Designing a minibinder for a VanZ family protein

How does a small protein hold on to a surface that is largely oily? The site on this target, a VanZ family protein from Shimia, consists of helices rich in nonpolar side chains, bordered by proline-rich loops and scattered polar groups. A binder must fit the nonpolar surface while providing for the polar atoms it covers. Ours has 89 residues and three helices. Every structure and outcome here comes from computation, with nothing measured.

Target: MPLPKFTMPFLNRHRSVDAATLGLAALIAWLTLTPVSGPPPALSHIDKVYHLIAFGTLILPCALFSRERLTWFMVSALIFAGAIELIQPYVGRSGEWLDFVADGVGIGLGAWVGRAIHRITR

Starting binder: SPKSYYVKAAKFAALIAFLLTLIIKLYEDDAKENGEEDDEDKKKFIERLRRLREDFVPEFFDSVEKVAEEDPEAAEPLLIVLRFLQSLQ

A model of the two together, with the target as the first chain:
């Protein structure tokens, strides 16, 4: 059954956003759950910045191109962030509650940035 | 330790490069889907994103080279991301 007439632009957009978000989630999981050699540095605040920016990137495709689903994606991203922080002790990394706070702030800031960019571009 | 900072910086650079590549593609696809390929404002915005990626990619490459010299095992996944991004150019 050919379906080109039923492939609406917003459906393709949603699939593209889903693929981009899944790619970012997979990359974030890979980067956060692989071991890092050596002890944590004394300046661990830079790790909070990395967590904040990483989870901000995760929400950006939805915030830019699929805004009607944004709340659902933010809740899902928070669950994902929580899962990553709970898994980290099992792969030789410390899980910190402040890392989860940074993840949540990043998701919120990413959503806000996406809203701002959306207003500027349309 | 310096090794830890280099690896974390390279991971961050990989994430940003990956994000920029995905966002550029999404805007290009959106313009094509809506018949806006000739919209001057949209073309300029997409070009600005491409320039930002072009300015950023050398820093990512330099970060990966430094990691590869100091910790080749940590560099392997970063090299995979780098090769993937280069294939999309």
């Amino acid at each position: 059954m050919p379906l080109p007439k039923f492939t609406m632009p917003f459906l393709n957009r949603h699939r593209s956003v889903d693929a981009a978000t899944l790619g970012l989630a997979a990359l974030i999981a890979w980067l956060t759950l692989t071991p890092v050699s050596g002890p944590p540095p004394a300046l661990s605040h830079i790790d909070k910045v990395y967590h904040l920016i990483a989870f901000g990137t995760l929400i950006l495709p939805c915030a830019l191109f699929s805004r009607e689903r944004l709340t659902w994606f933010m809740v899902s991203a928070l669950i994902f962030a929580g899962a990553i922080e709970l898994i980290q002790p099992y792969v030789g990394r410390s899980g910190e509650w402040l890392d989860f706070v940074a993840d949540g702030v990043g998701i919120g800031l990413g959503a806000w940035v996406g809203r701002a960019i959306h207003r500027i571009t349309r | 330790s310096p090794k830890s900072y280099y690896v974390k910086a390279a991971k961050f650079a990989a994430l940003i490069a990956f994000l920029l590549t995905l966002i550029i593609k999404l805007y290009e696809d959106d313009a094509k889907e809506n018949g806006e390929e000739d919209d001057e404002d949209k073309k300029k915005f997409i070009e600005r994103l491409r320039r930002l990626r072009e300015d950023f990619v050398p820093e990512f490459f330099d970060s990966v080279e430094k990691v590869a010299e100091e910790d080749p095992e940590a560099a392997e996944p970063l090299l995979i991301v780098l090769r993937f991004l280069q294939s999309l150019q």

1. Binder R51, in helix 2, makes no lasting contact with the target. What does R51D do to affinity? Prediction: it leaves it about unchanged. D51 makes no lasting contact either, so the charge reversal probably happens too far from the target to matter. We keep the starting design.

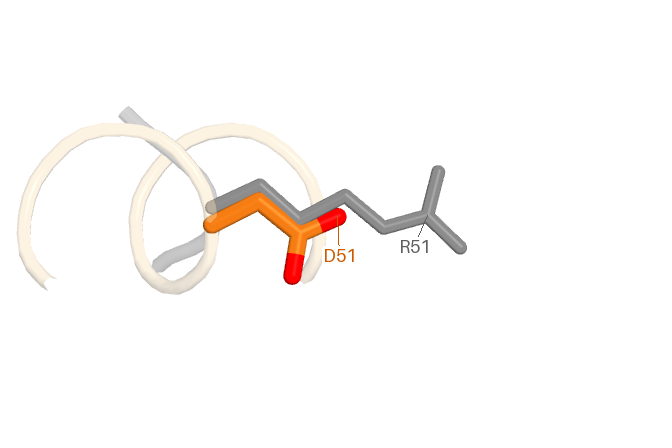
R51D, with no target residue near enough to draw; close-ups show the old side chain in gray, the new in orange and target residues in blue. Here and below, any dashes link polar atoms that lie close in one sampled model; the description keeps to bonds found in a majority of the models.

2. Binder Y27, in helix 1, rests against target F65. Is Y27L good or bad for binding? Prediction: very bad. The variant has no reliable placement on the target. Leucine is nonpolar, but it may be a poor substitute for a long, flat ring beside F65. Y27 stays.

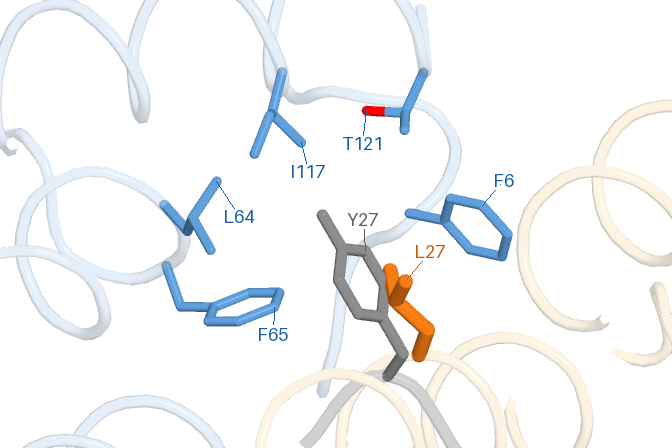
Y27L, with target L64, F65, I117 and T121.

3. Its neighbor in the binder, L26, lies against target S16 and F65. Is binding impaired by L26P? Prediction: yes, severely. No trustworthy model of the complex emerges. Proline lacks the backbone NH that a helix uses for hydrogen bonding, so it probably distorts helix 1. We keep L26.

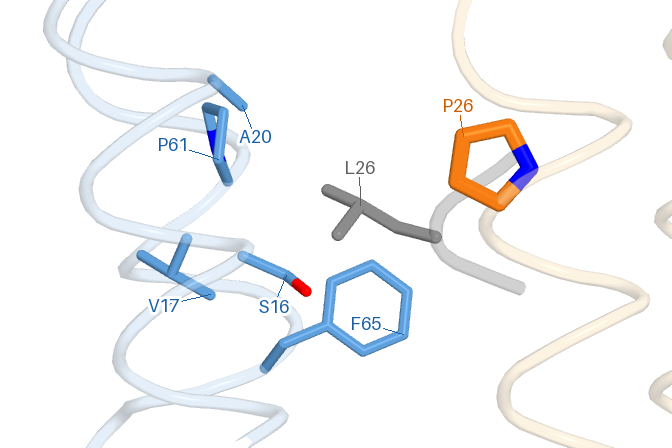
L26P laid onto the earlier design's pose, with target S16, V17, A20, P61 and F65.

4. Binder K11, in helix 1, touches target L31 and hydrogen bonds to its backbone and to T34, close to the like charge of target R93. If the K11R variant were built, would it bind better than the best design so far? Prediction: most likely, yes. R11 still touches L31 and now hydrogen bonds to the backbones of both L31 and T34. Its guanidinium group can donate in several directions, which may suit these carbonyls, even with R93 nearby. K11R is carried forward.

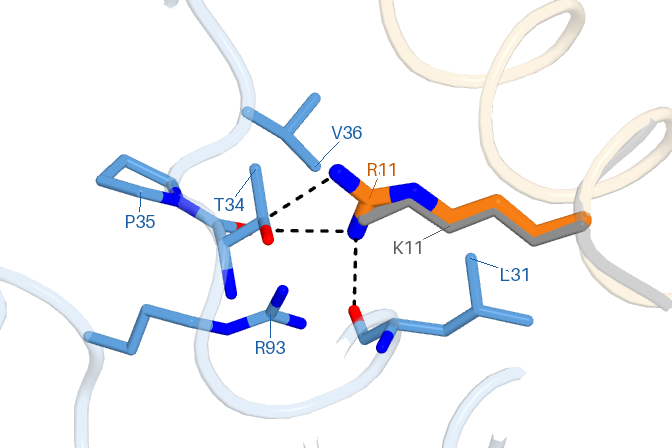
K11R, with target L31, T34, P35, V36 and R93.

5. Binder R11 now reaches the backbone of target L31 and T34. Would you expect R11S to loosen the binder's hold? Prediction: yes, greatly. The binder's position becomes uncertain. Serine can hydrogen bond and removes the charge near R93, but it is probably too short to reach those carbonyls. R11 stays.

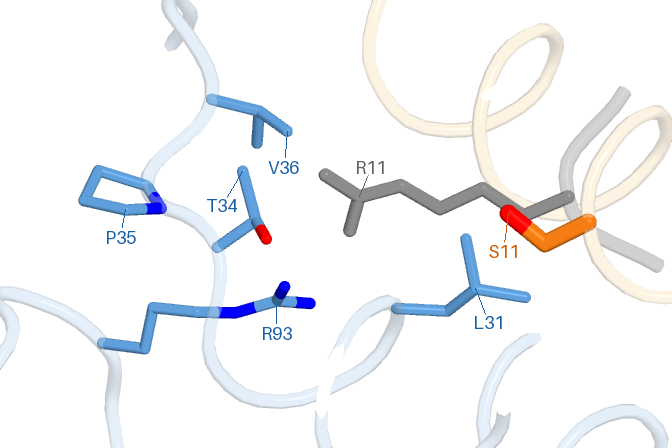
R11S, with target L31, T34, P35, V36 and R93.

6. Binder S4, near the start of helix 1, only grazes target V36, S37, P39 and P41. Suppose we swap in S4Y: is that an upgrade for binding? Prediction: yes, an upgrade. Y4 lies against target V36, P40, P41 and D47 and hydrogen bonds to D47. Nearby, binder K8 trades target Y50 for I46, while binder L15 leaves T57 and gains L31 and Y50. The ring seems to fill unused space beside the proline-rich loop while offering the aspartate a polar partner. S4Y joins K11R.

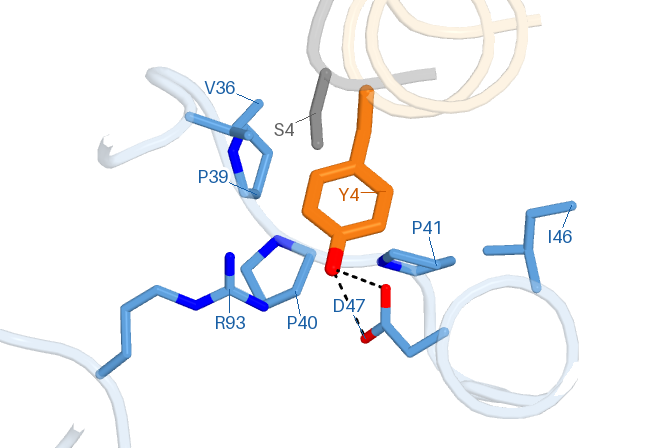
S4Y, with target V36, P39, P40, P41, I46 and D47.

7. Binder A14, midway along helix 1, just brushes target L27. What does A14P do to affinity? Prediction: it lowers it sharply. No dependable binding arrangement appears. With so little direct contact to lose, the likely cause is proline disrupting the main binding helix. We keep A14.

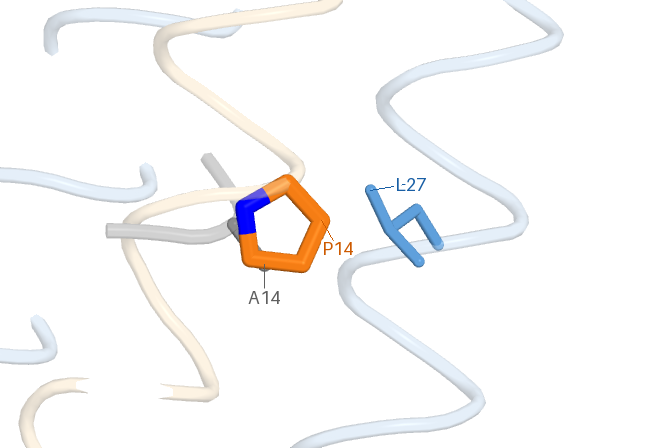
A14P, with target L27.

8. Return to binder Y27, against target F65. Is Y27I good or bad for binding? Prediction: bad. I27 still touches F65, but other binder contacts disappear: L19 with target L60, D30 with F65, and F45 with T121. Both leucine and isoleucine fall short, suggesting that tyrosine's size or shape helps seat this end of the binder. Y27 stays.

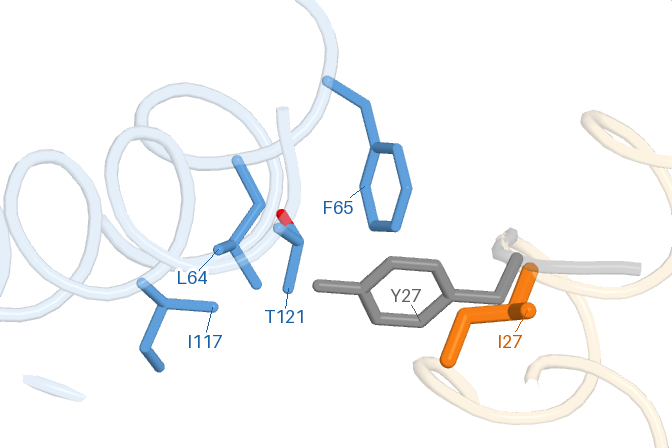
Y27I, with target L64, F65, I117 and T121.

9. Besides its backbone hydrogen bonds, binder R11 now leans on target Y50 as well as L31. Is binding impaired by R11F? Prediction: yes, badly. The variant cannot be placed with confidence. Phenylalanine offers bulk but no donor for the target's carbonyls, so size alone is apparently insufficient. We keep R11.

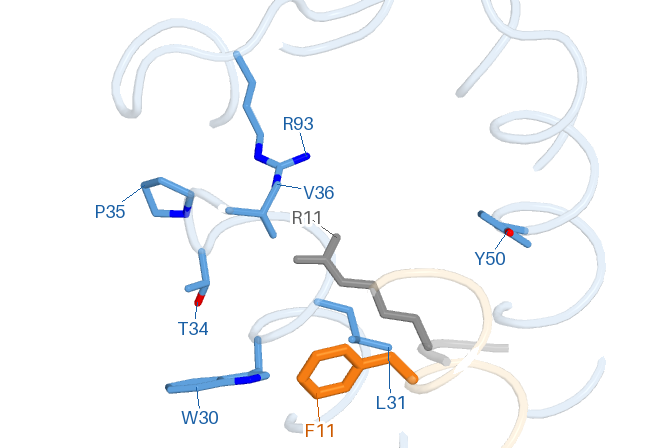
R11F, with target W30, L31, T34, Y50 and R93.

10. Binder P77, in helix 3, sits against target W30 and L31. Would a P77R variant outbind the best design so far? Prediction: probably not; it would fall far short. R77 touches W30 and T34, hydrogen bonds to W30 through its own backbone, and bonds to the backbone of P35. However, it leaves L31, and binder Y4, Y5 and D30 lose target V36, P41 and F65, respectively. A compact proline may let the whole binder settle in a way that new hydrogen bonds cannot make up for. P77 stays.

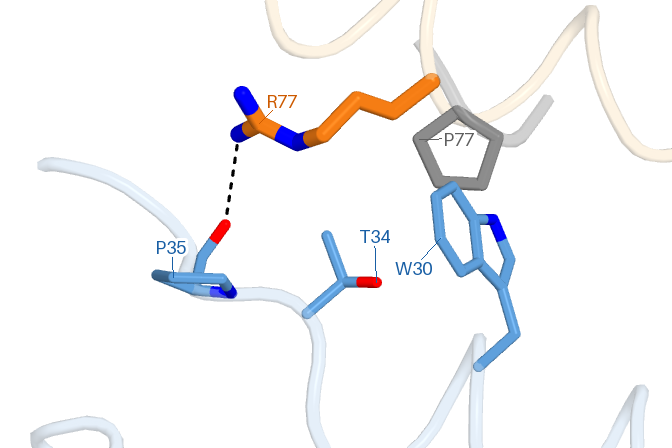
P77R, with the old binder laid onto the new pose and target W30, T34 and P35.

11. Binder D71, in the loop before helix 3, touches target S37 and hydrogen bonds to its side chain and backbone. Would you expect D71L to loosen the hold? Prediction: yes, it loosens. L71 has no stable target partner. Binder E76 gains target W30, but Y4 loses D47 and Y5 loses P41. Leucine cannot accept the hydrogen bonds that probably steady this edge of the interface. We keep D71.

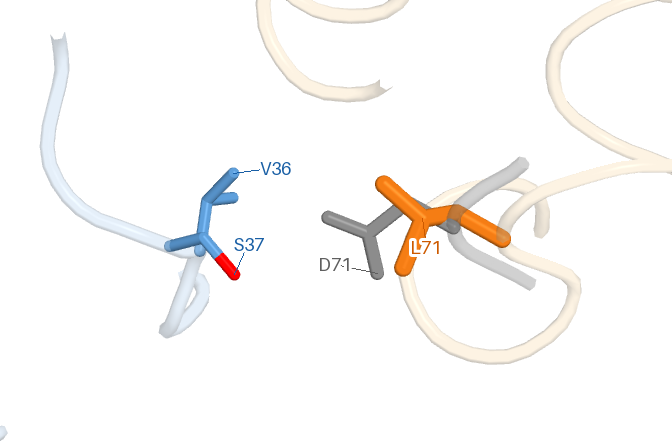
D71L, with target V36 and S37.

12. Binder A74, in helix 3, lightly touches target T34 and P35. Would swapping in A74I be an upgrade for binding? Prediction: no, a downgrade. I74 only skims P35, V36 and S37. Binder D71 loses its bond to the S37 backbone, and binder L78 and V81 come off target L31 and L27. The branched side chain may nudge helix 3 away. A74 stays.

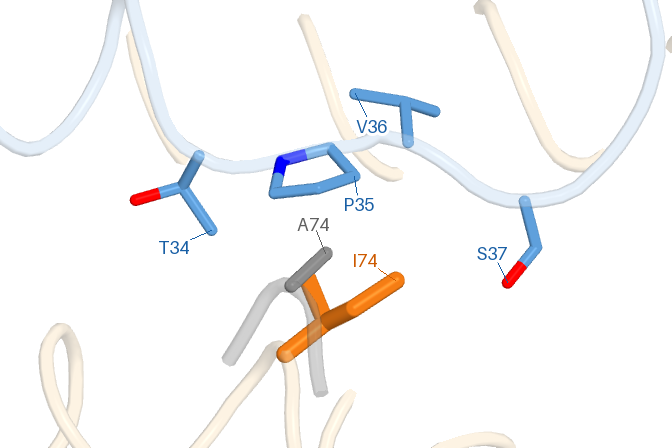
A74I, with target T34, P35, V36 and S37.

13. Binder F12, in helix 1, touches target I53 in the best design so far. What does F12I do to affinity? Prediction: it raises it greatly. I12 nestles among target I46, V49, Y50 and I53. Binder L19 gains target P61, while L26 loses it and Y5 loses P41. The smaller, branched side chain probably fits this nonpolar patch more closely than a rigid ring can. F12I is carried forward with S4Y and K11R.

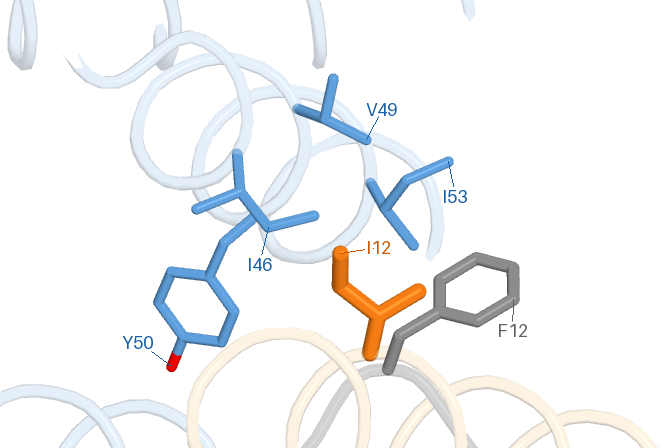
F12I, with target I46, V49, Y50 and I53.

14. Binder L19, further along helix 1, meets target T57, L60 and P61. Is L19M good or bad for binding? Prediction: bad. M19 keeps T57 and L60 but loses P61. Binder I16 and Y27 gain target I53 and L64, while L78 loses L31. With gains and losses mixed, the contacts give no clear explanation, though flexible methionine may fit less snugly. We keep L19.

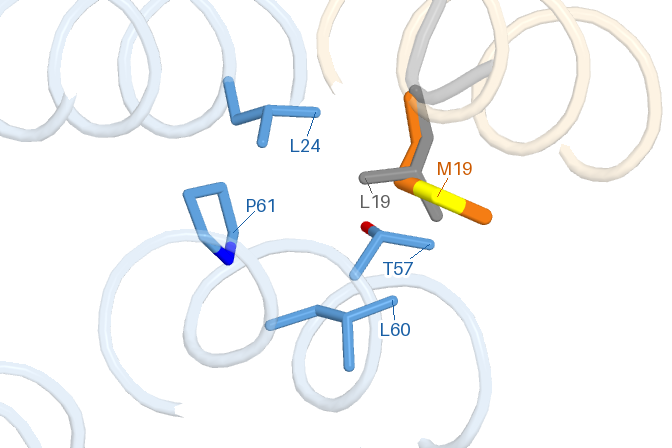
L19M, with target L24, T57, L60 and P61.

15. Binder R11 still bonds to the backbone of target L31 and T34 and rests on L31 and Y50. Is binding impaired by R11L? Prediction: yes, heavily. The modelled complex is unreliable. Taken with serine and phenylalanine, leucine suggests that this position needs both reach and a hydrogen bond donor, which lysine and arginine provide. R11 stays.

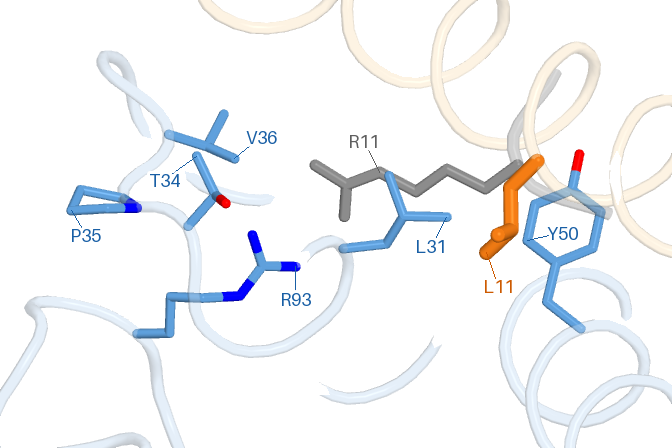
R11L, with target L31, T34, V36, Y50 and R93.

16. Binder A9, in helix 1, makes glancing contact with target I46. If the A9F variant were built, would it beat the best design so far at binding? Prediction: probably not; they would be about even. F9 finds no consistent partner, binder Y4 loses I46, and binder E76 gains target W30. The ring apparently misses the target, so its extra surface adds little. We keep A9.

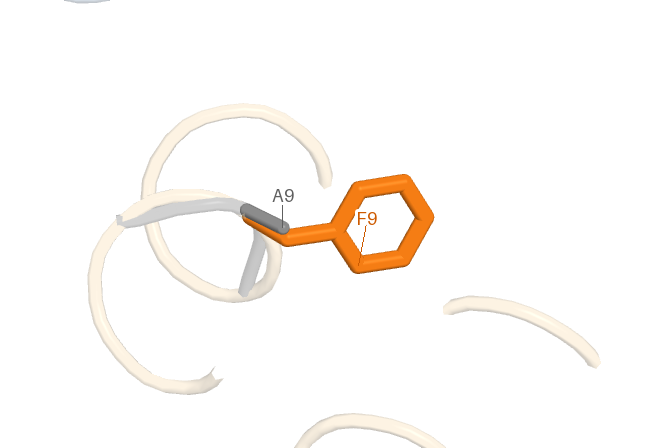
A9F, with no target residue near enough to draw.

17. Binder L26 still lies against target S16 and F65. Would you expect L26I to loosen the hold? Prediction: no, the hold is about the same. I26 keeps both partners. Binder I23 gains F65 as D30 loses it, and binder K25 picks up target M8 and a hydrogen bond to the backbone of P9. Either isomer seems to serve, consistent with proline's trouble arising in the backbone. L26 stays.

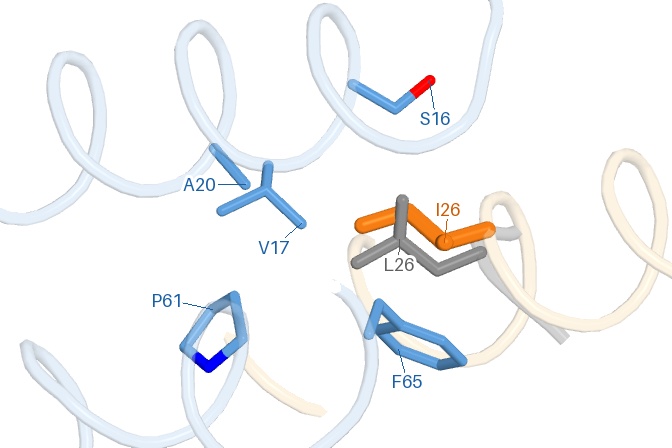
L26I, with target S16, V17, A20, P61 and F65.

The best design overall carries S4Y, K11R and F12I. It is predicted to bind far better than the start, with a confidently modelled interface.

Final binder: SPKYYYVKAARIAALIAFLLTLIIKLYEDDAKENGEEDDEDKKKFIERLRRLREDFVPEFFDSVEKVAEEDPEAAEPLLIVLRFLQSLQ

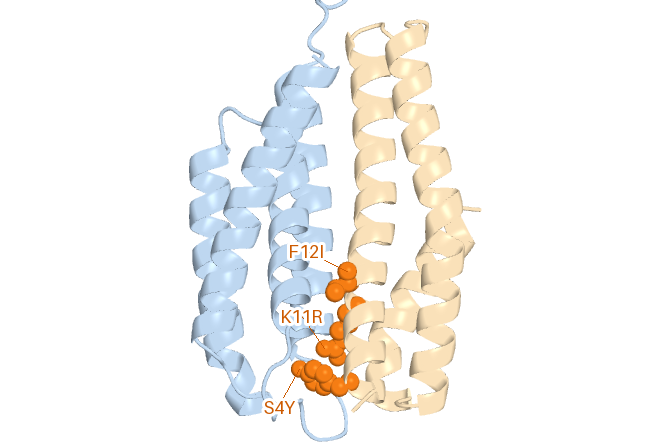
The final complex, with the target pale blue, the binder pale orange and the side chains that differ from the start as orange spheres.

So what does this target want? The predictions favor an unbroken helix 1 whose nonpolar face matches the target's helices. That means isoleucine at binder position 12 for target I46, V49, Y50 and I53, leucine at 19, leucine or isoleucine at 26, and tyrosine at 27 beside target F65. Binder L15, F18, L22 and I23 complete this face, though no variant tests them.

Around the target's loop, the predictions favor well-placed hydrogen bonds: binder Y4 to target D47, binder R11 to the backbone of target L31 and T34, and binder D71 to target S37. In helix 3 they favor compact A74 and P77, with binder L78, I80 and V81 resting on target L31, W30 and L27.

They argue against proline within helix 1, short or nonpolar residues at binder position 11, leucine or isoleucine at 27, methionine at 19, leucine at 71, and added bulk at 74 or 77. The changes tried at 9 and 51, which have little or no contact with the target, make little predicted difference.